Biochemist: Which surface of the target, 7,8-dihydroneopterin aldolase from Acidobacteriota, does this nanobody cover?

The target sequence is MDQVFIHRLETYCIVGVNPWEREVQQKVCLDIVMDCSTREAAADDDMAKAVDYRAVAKAVLDLVTNSRFYLVEALAEAVAKLILEVQPRVQAVTVTVSKPGAVRFAQEVGVRIRREREKPQ

The starting nanobody is QVQLVESGGGLVQAGGSLRLSCAASGSISKYASTGWYRQAPGKQRELVAAIIVGVITQYADSVKGRFTLSRDNAKNTVYLQMNSLKPEDTAVYYCNVRFLSSYWGQGTQVTVSS

Backbone model:
């Protein structure tokens, strides 16, 4: 399936369980991959038929910057759900949330999740 | 533009309980964040509790385990159950919804006496 992506979207937020993490914003990095067909938008050169990655980036930054999750897993879940809600054309989203320098001897640590749009039962 | 009206505040003794309600003039499910903030005299407004994307609830560290946030989408209403209240919980409590912009209620006073 075709993909629309946002690479290395960066912001600062409260995240983590340690006492110092609850008081100091940390840099987080997000990589977002959205599974959707690009054929309809391309056929008519029609922006209204495309995934609006600018709107996605704006919504994700707003959510993450104003959040204070304990776990990057919870942050990633919220971001994935937000994207599926704001972009109906997206069939599945892969969200990677990274914390640069959070673990000694690792350049970054994080989670990568994939969430598909729920099918009717 | 959504309008928010808080109710349920008042004076309560330490150890007591209160339930705050926030009635919205329109759908609250459109917002990425729905919840409550509070502001004590001379302090900055701080998060108390919020429901994020309808499923994940965040609490301020100072209220976790004592306060419970819930919502009723059919009634466009958000509730804050406050148990084991302490004098330091004394503040004006504001209902908030947020998606790119914040909308606020007028606030409801909660006073906890010893």
């Amino acid at each position: 399936m075709d993909q629309v992506f946002i690479h290395r979207l960066e912001t600062y937020c409260i995240v983590g369980v340690n006492p110092w993490e609850r008081e100091v914003q940390q840099k987080v990095c997000l990589d977002i991959v959205m599974d959707c067909s690009t054929r309809e938008a391309a056929a008519d050169d029609d922006m209204a038929k495309a995934v609006d990655y600018r709107a996605v980036a704006k919504a994700v930054l707003d959510l993450v910057t104003n959040s204070r999750f304990y776990l990057v897993e919870a942050l990633a879940e919220a971001v994935a759900k937000l994207i599926l809600e704001v972009q109906p054309r997206v069939q599945a989203v892969t969200v990677t949330v990274s914390k640069p320098g959070a673990v000694r001897f690792a350049q970054e640590v994080g989670v990568r999740i994939r969430r598909e749009r729920e099918k009717p039962q | 533009q959504v309008q928010l009206v808080e109710s349920g505040g008042g004076l309560v003794q330490a150890g007591g309980s209160l339930r705050l309600s926030c009635a919205a003039s329109g759908s609250i499910s459109k917002y990425a964040s729905t919840g409550w903030y509070r502001q004590a005299p001379g302090k900055q407004r701080e998060l108390v509790a919020a429901i994020i994307v309808g499923v994940i609830t965040q609490y301020a560290d100072s209220v976790k385990g004592r306060f419970t946030l819930s919502r009723d989408n059919a009634k466009n209403t958000v509730y804050l159950q406050m148990n084991s209240l302490k004098p330091e919980d004394t503040a004006v409590y504001y209902c908030n919804v947020r998606f790119l912009s914040s909308y606020w209620g007028q606030g409801t006073q909660v006073t906890v006496s010893s």

Structural biologist: Mainly two helices and the loop between them. Target residues Leu63, Phe69, Ala78, Leu82 and Val86 offer nonpolar surface, accompanied by charged Arg22, Asp62 and Arg68. The nanobody's CDR2 meets the loop and the helix carrying Ala78, while CDR3 lies around Asp62. Every structure and outcome here is computed, and none comes from an experiment. Numbering runs sequentially along each chain, without an antibody scheme.

Biochemist: What does Q58S do in CDR2?

Structural biologist: The predicted effect is strongly negative. In the parent, meaning the best design so far, Gln58 rests against target Arg68 and Phe69. With serine, the nanobody cannot be placed reliably, perhaps because the side chain is too short to engage that loop.

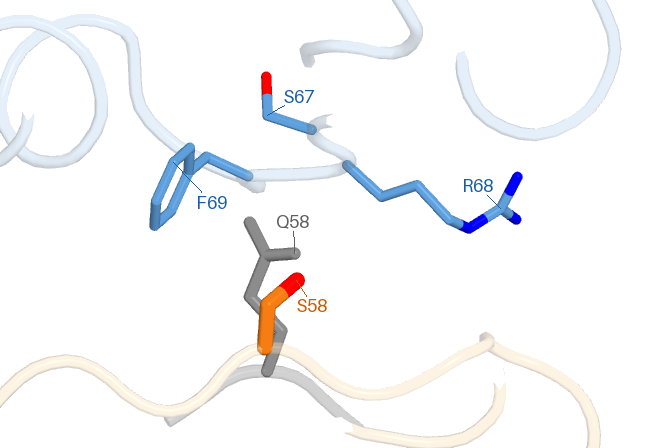
Q58S near target Arg68 and Phe69, with the old side chain gray, the new one orange and target residues blue. Dashes in these pictures mark polar contacts in a single prediction; the discussion ignores those that don't recur across predictions.

Biochemist: And L100D, in CDR3?

Structural biologist: Computed binding goes down sharply. Leu100 lies against target Lys58 and Asp62, and makes a backbone hydrogen bond to the latter. The mutant has no dependable pose, and I suspect repulsion between the two aspartates.

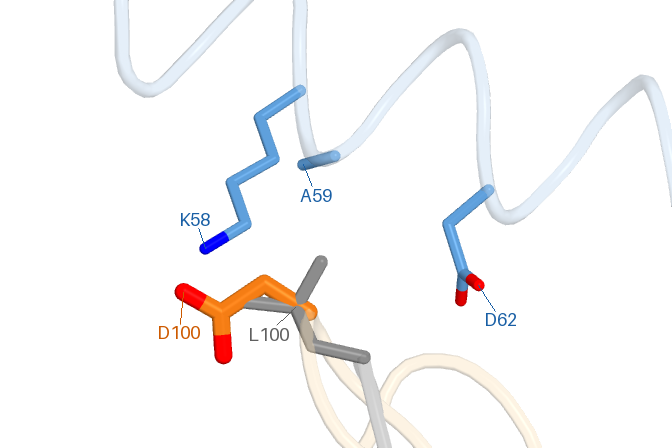
L100D beside target Lys58, Ala59 and Asp62.

Biochemist: How does V53N fare in CDR2?

Structural biologist: It is heavily disfavored by the calculation. Val53 nestles against target Ala78, Lys81 and Leu82. Asparagine leaves the binding mode uncertain, plausibly because a polar amide is costly to bury on a largely nonpolar patch.

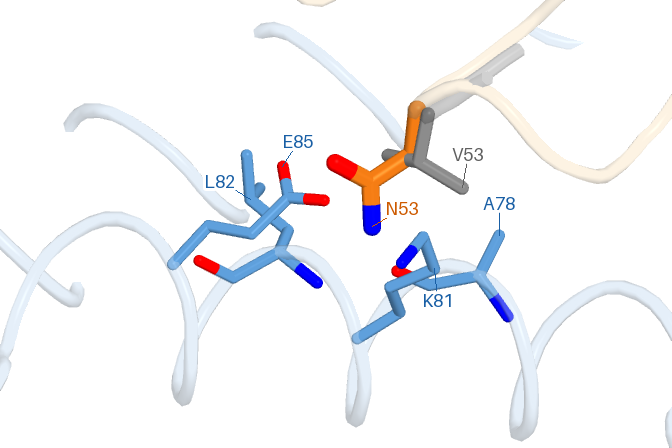
V53N overlaid on the parent's pose, with target Ala78, Lys81 and Leu82.

Biochemist: What about R98S in CDR3?

Structural biologist: That has a large negative predicted effect. Arg98 forms a salt bridge with target Asp62. Serine has neither the charge nor the reach to replace it, and no convincing complex emerges.

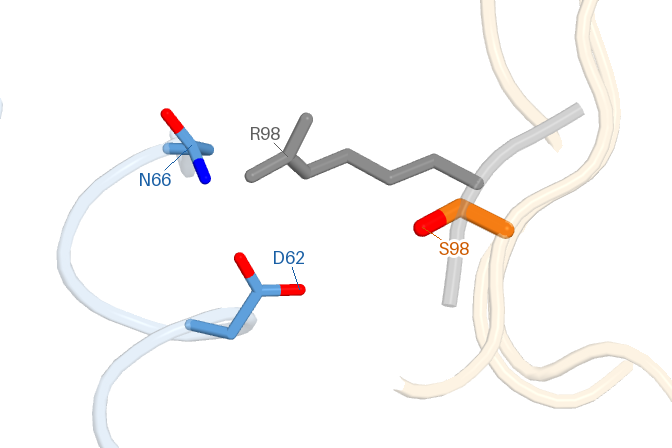
R98S near target Asp62 and Asn66.

Biochemist: Does I52W in CDR2 change things?

Structural biologist: Computed binding goes down. Ile52 touches target Leu63 and Phe69, and tryptophan adds Asn66 and Ser67. However, binder Leu47 loses its contact with target Arg68, and binder Gln58 loses Phe69. The bulky ring seems to gain local contacts at its neighbors' expense.

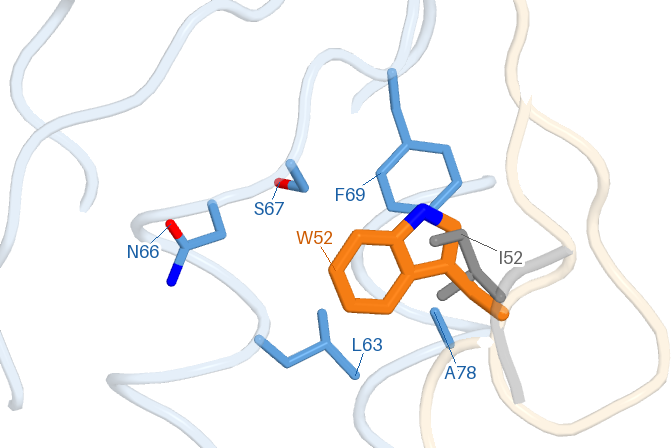
I52W among target Leu63, Asn66, Ser67 and Phe69.

Biochemist: And I56L, further along CDR2?

Structural biologist: The predicted effect is about neutral, so the parent keeps isoleucine. Both side chains meet target Phe69 and Ala78, and leucine also reaches Glu77. Their matching size and nonpolar character probably make them interchangeable here.

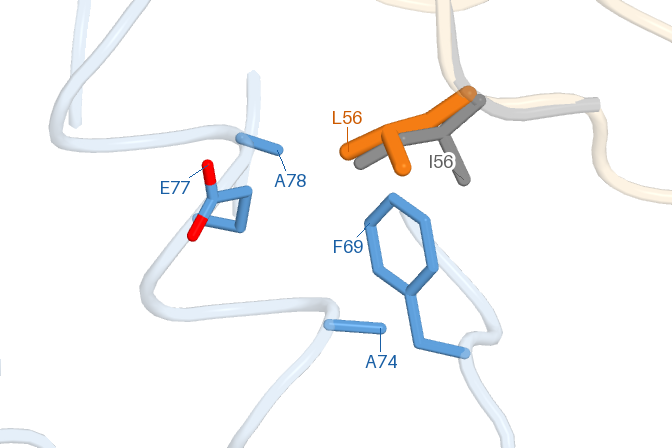
I56L with target Phe69, Glu77 and Ala78.

Biochemist: What happens with L100A?

Structural biologist: The calculation strongly disfavors it. Alanine keeps target Lys58 and picks up Ala59, but both the packing and the backbone hydrogen bond with Asp62 disappear. Binder Gln58 and Phe99 also lose target Phe69 and Ala59, respectively. Leucine's bulk may help seat the whole CDR3 loop.

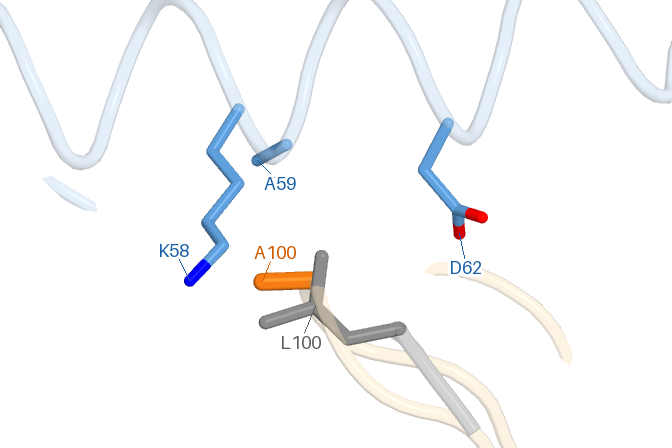
L100A beside target Lys58, Ala59 and Asp62.

Biochemist: And L100F?

Structural biologist: Computed binding goes down, though less than with alanine. Phenylalanine retains target Lys58 and the backbone hydrogen bond to Asp62, but leans on Ala59 instead of Asp62. Nonpolar bulk appears useful, with leucine's shape fitting better than a ring.

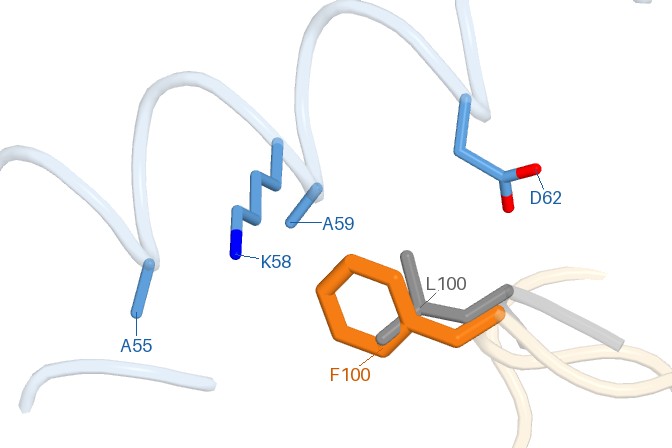
L100F with target Lys58, Ala59 and Asp62.

Biochemist: What does F99H do next door?

Structural biologist: Its predicted effect is very negative. Phe99 spans target Ala59 and Val86, one on each helix. Histidine yields no trustworthy placement, suggesting that a smaller, more polar ring suits these nonpolar partners poorly.

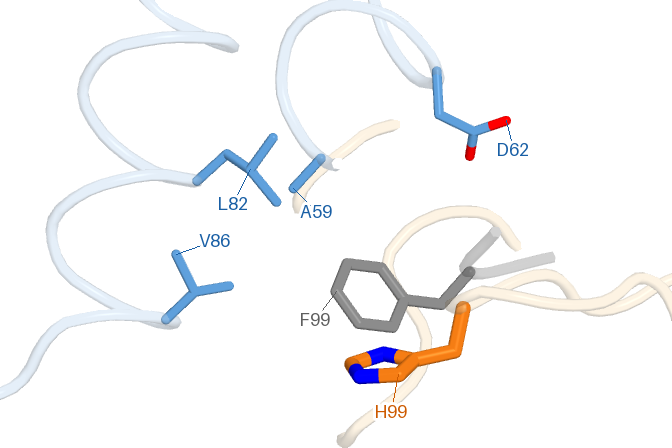
F99H overlaid on the parent's pose, with target Ala59 and Val86.

Biochemist: How about Q58E?

Structural biologist: Computed binding goes down steeply. Glutamine's contacts with target Arg68 and Phe69 give way to an unresolved interface, although glutamate might seem a natural partner for arginine. Since the shape hardly changes, the likely cause is the added charge or the loss of the amide's hydrogen bond donor.

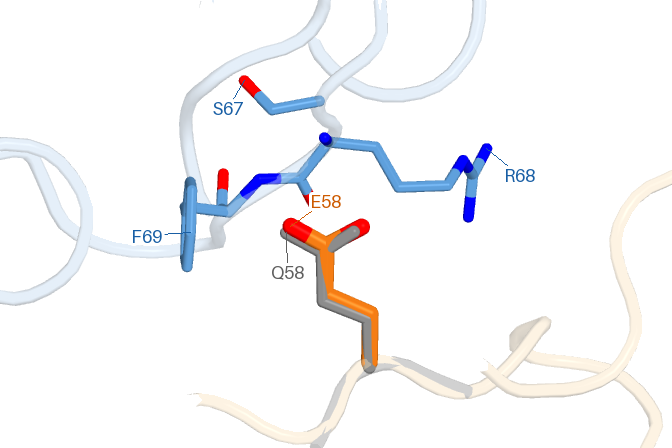
Q58E overlaid on the parent's pose, with target Arg68 and Phe69.

Biochemist: And the F99W mutant?

Structural biologist: It is strongly disfavored by the calculation. Where phenylalanine fits against target Ala59 and Val86, tryptophan gives no reliable arrangement. It may be too large, and together with histidine it suggests that being aromatic is not enough.

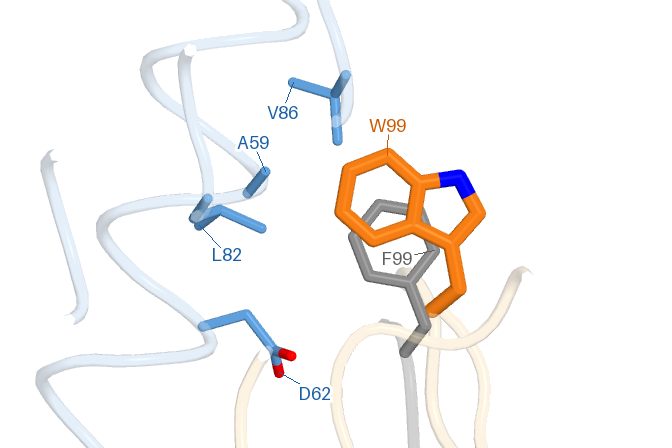
F99W near target Ala59, Leu82 and Val86.

Biochemist: What comes of I56F?

Structural biologist: Computed binding goes up, and this mutant becomes the parent. Phenylalanine keeps isoleucine's contacts with target Phe69 and Ala78 and extends to Ala74 and Glu77. Leucine also reaches Glu77 without benefit, so the gain probably comes from the broad ring covering the patch more fully.

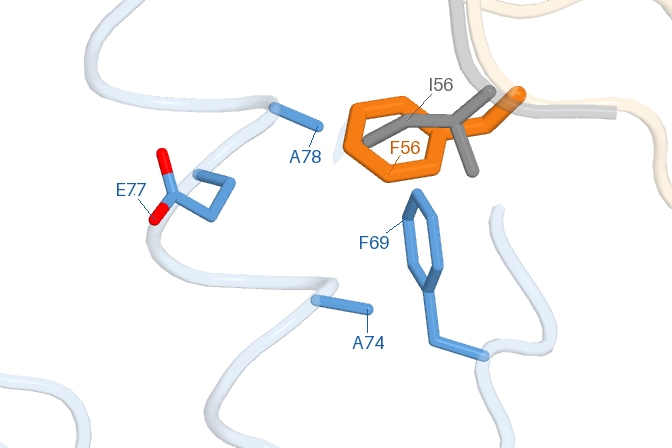
I56F among target Phe69, Ala74, Glu77 and Ala78.

Biochemist: With Phe56 in place, what does R98T do?

Structural biologist: The predicted effect is negative. In this parent, Arg98 both lies against target Asp62 and forms a salt bridge with it. Threonine only grazes that residue, and the missing charge pair is the likely cost.

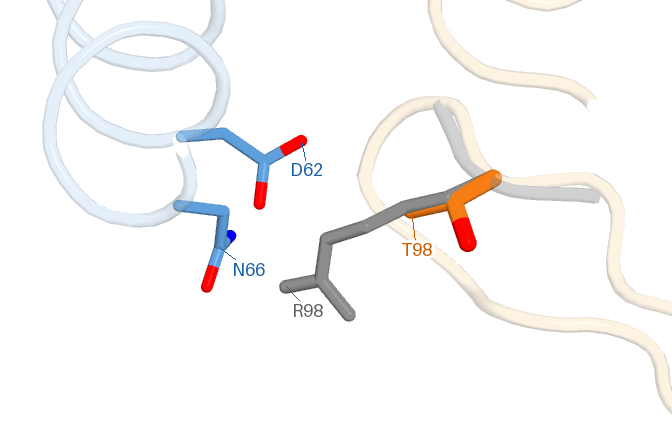
R98T near target Asp62 and Asn66.

Biochemist: And R98Q?

Structural biologist: It too is disfavored by the calculation. Glutamine makes a hydrogen bond to target Asp62, apparently a poor substitute for the salt bridge. Elsewhere, binder Asp61 loses its hydrogen bond to target Tyr70, binder Phe99 leaves target Ala59, and binder Leu100 loses its backbone bond to Asp62.

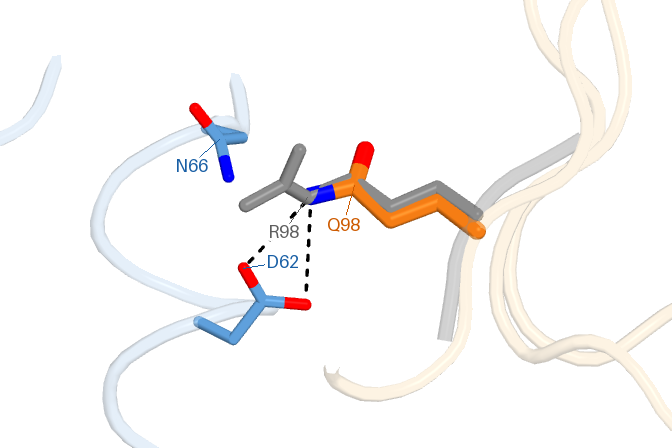
R98Q beside target Asp62 and Asn66.

Biochemist: What about R98Y?

Structural biologist: Computed binding goes down a long way. Tyrosine presses against target Ala59 and Asp62 with no salt bridge. Binder Leu100 gains contact with target Ala55 and a backbone hydrogen bond to Lys58, but binder Leu47, Ile52 and Asp61 lose packing against target Arg68, Phe69 and Arg22, respectively. This suggests the nanobody shifts toward its CDR3 side.

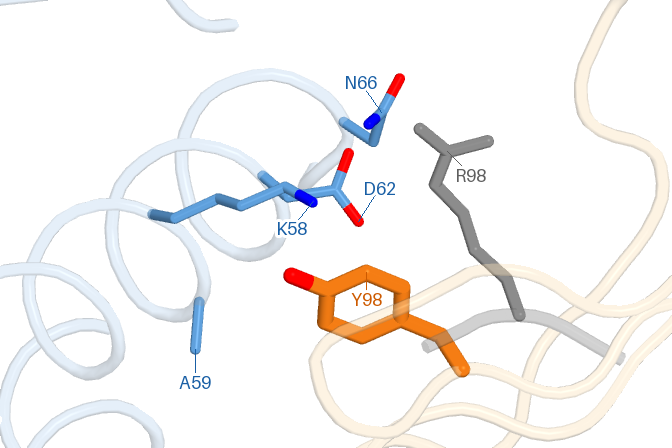
R98Y with target Lys58, Ala59 and Asp62.

Biochemist: How does Q58Y compare with the parent?

Structural biologist: The predicted effect is severely negative. In this parent, Gln58 hydrogen bonds to the backbone of target Arg68, besides touching Arg68 and Phe69. Tyrosine gives no credible pose, perhaps because its rigid ring cannot reproduce the amide's geometry.

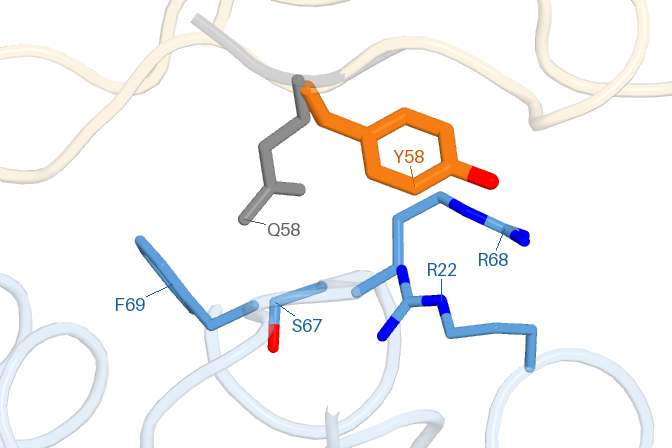
Q58Y overlaid on the parent's pose, with target Arg22, Arg68 and Phe69.

Biochemist: And F56G?

Structural biologist: The calculation disfavors it by a wide margin. Glycine removes the ring that covers target Phe69, Ala74, Glu77 and Ala78, and the nanobody's position becomes uncertain. That fits a need for nonpolar bulk here.

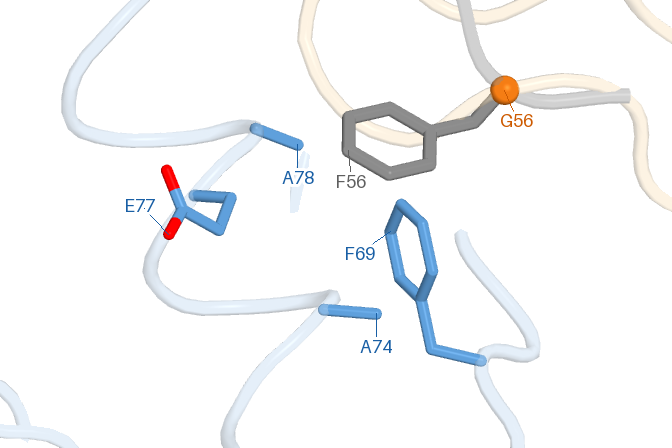
F56G overlaid on the parent's pose, with target Phe69, Ala74, Glu77 and Ala78.

Biochemist: What does Q58N do?

Structural biologist: The predicted effect is positive, making this the new parent. Asparagine gives up target Phe69 but still touches Arg68 and bonds to its backbone, while binder Tyr59 gains a backbone hydrogen bond to Arg68. The shorter amide may draw the chains closer. Given the results for serine, glutamate and tyrosine, a neutral amide seems to be what matters.

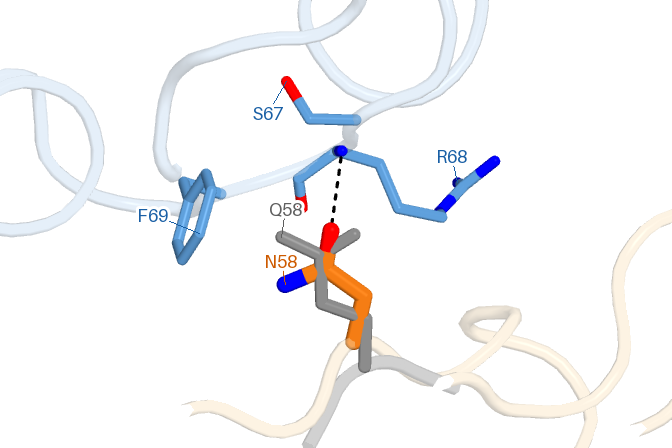
Q58N beside target Ser67, Arg68 and Phe69.

Biochemist: Which design is best overall?

Structural biologist: The I56F/Q58N mutant. Its predicted binding is far better than the starting nanobody's, and its interface is modelled with confidence.

Its sequence is QVQLVESGGGLVQAGGSLRLSCAASGSISKYASTGWYRQAPGKQRELVAAIIVGVFTNYADSVKGRFTLSRDNAKNTVYLQMNSLKPEDTAVYYCNVRFLSSYWGQGTQVTVSS

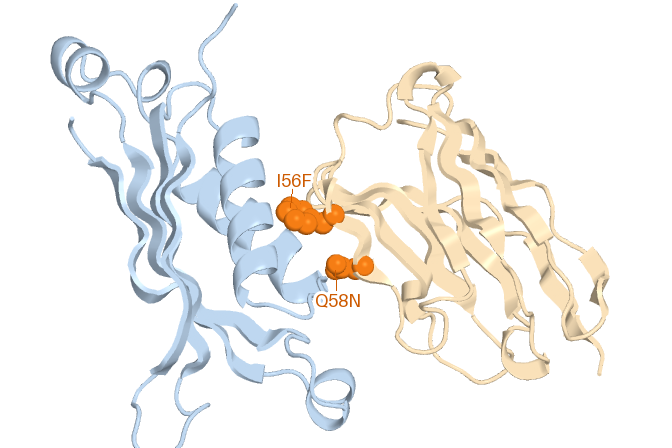
The whole final complex, with the target pale blue, the binder pale orange and the I56F/Q58N side chains as orange spheres.

Biochemist: So what does this target want from a binder?

Structural biologist: The predictions favor closely fitted nonpolar side chains supported by specific polar contacts. In CDR2, that means Ile52 on target Leu63 and Phe69, Val53 on target Ala78, Lys81 and Leu82, and phenylalanine at 56 across target Phe69, Glu77 and Ala78. Binder position 58 does best with a neutral amide, preferably asparagine, bonded to the backbone of target Arg68.

In CDR3, they favor Arg98 paired with target Asp62, Phe99 against target Ala59 and Val86, and Leu100 against target Lys58 and Asp62. The binder's framework Asp61 also forms salt bridges with target Arg22 and Arg68, though no substitution tests its importance.

On the binder, the calculation argues against polar replacements at 53, 99 and 100, negative charge at 58 or 100, very small side chains at 56, 58 or 100, and giving up Arg98. Of the positions where a new or larger ring is examined, only 56 benefits, while 52, 58, 98, 99 and 100 are all predicted to do better without it.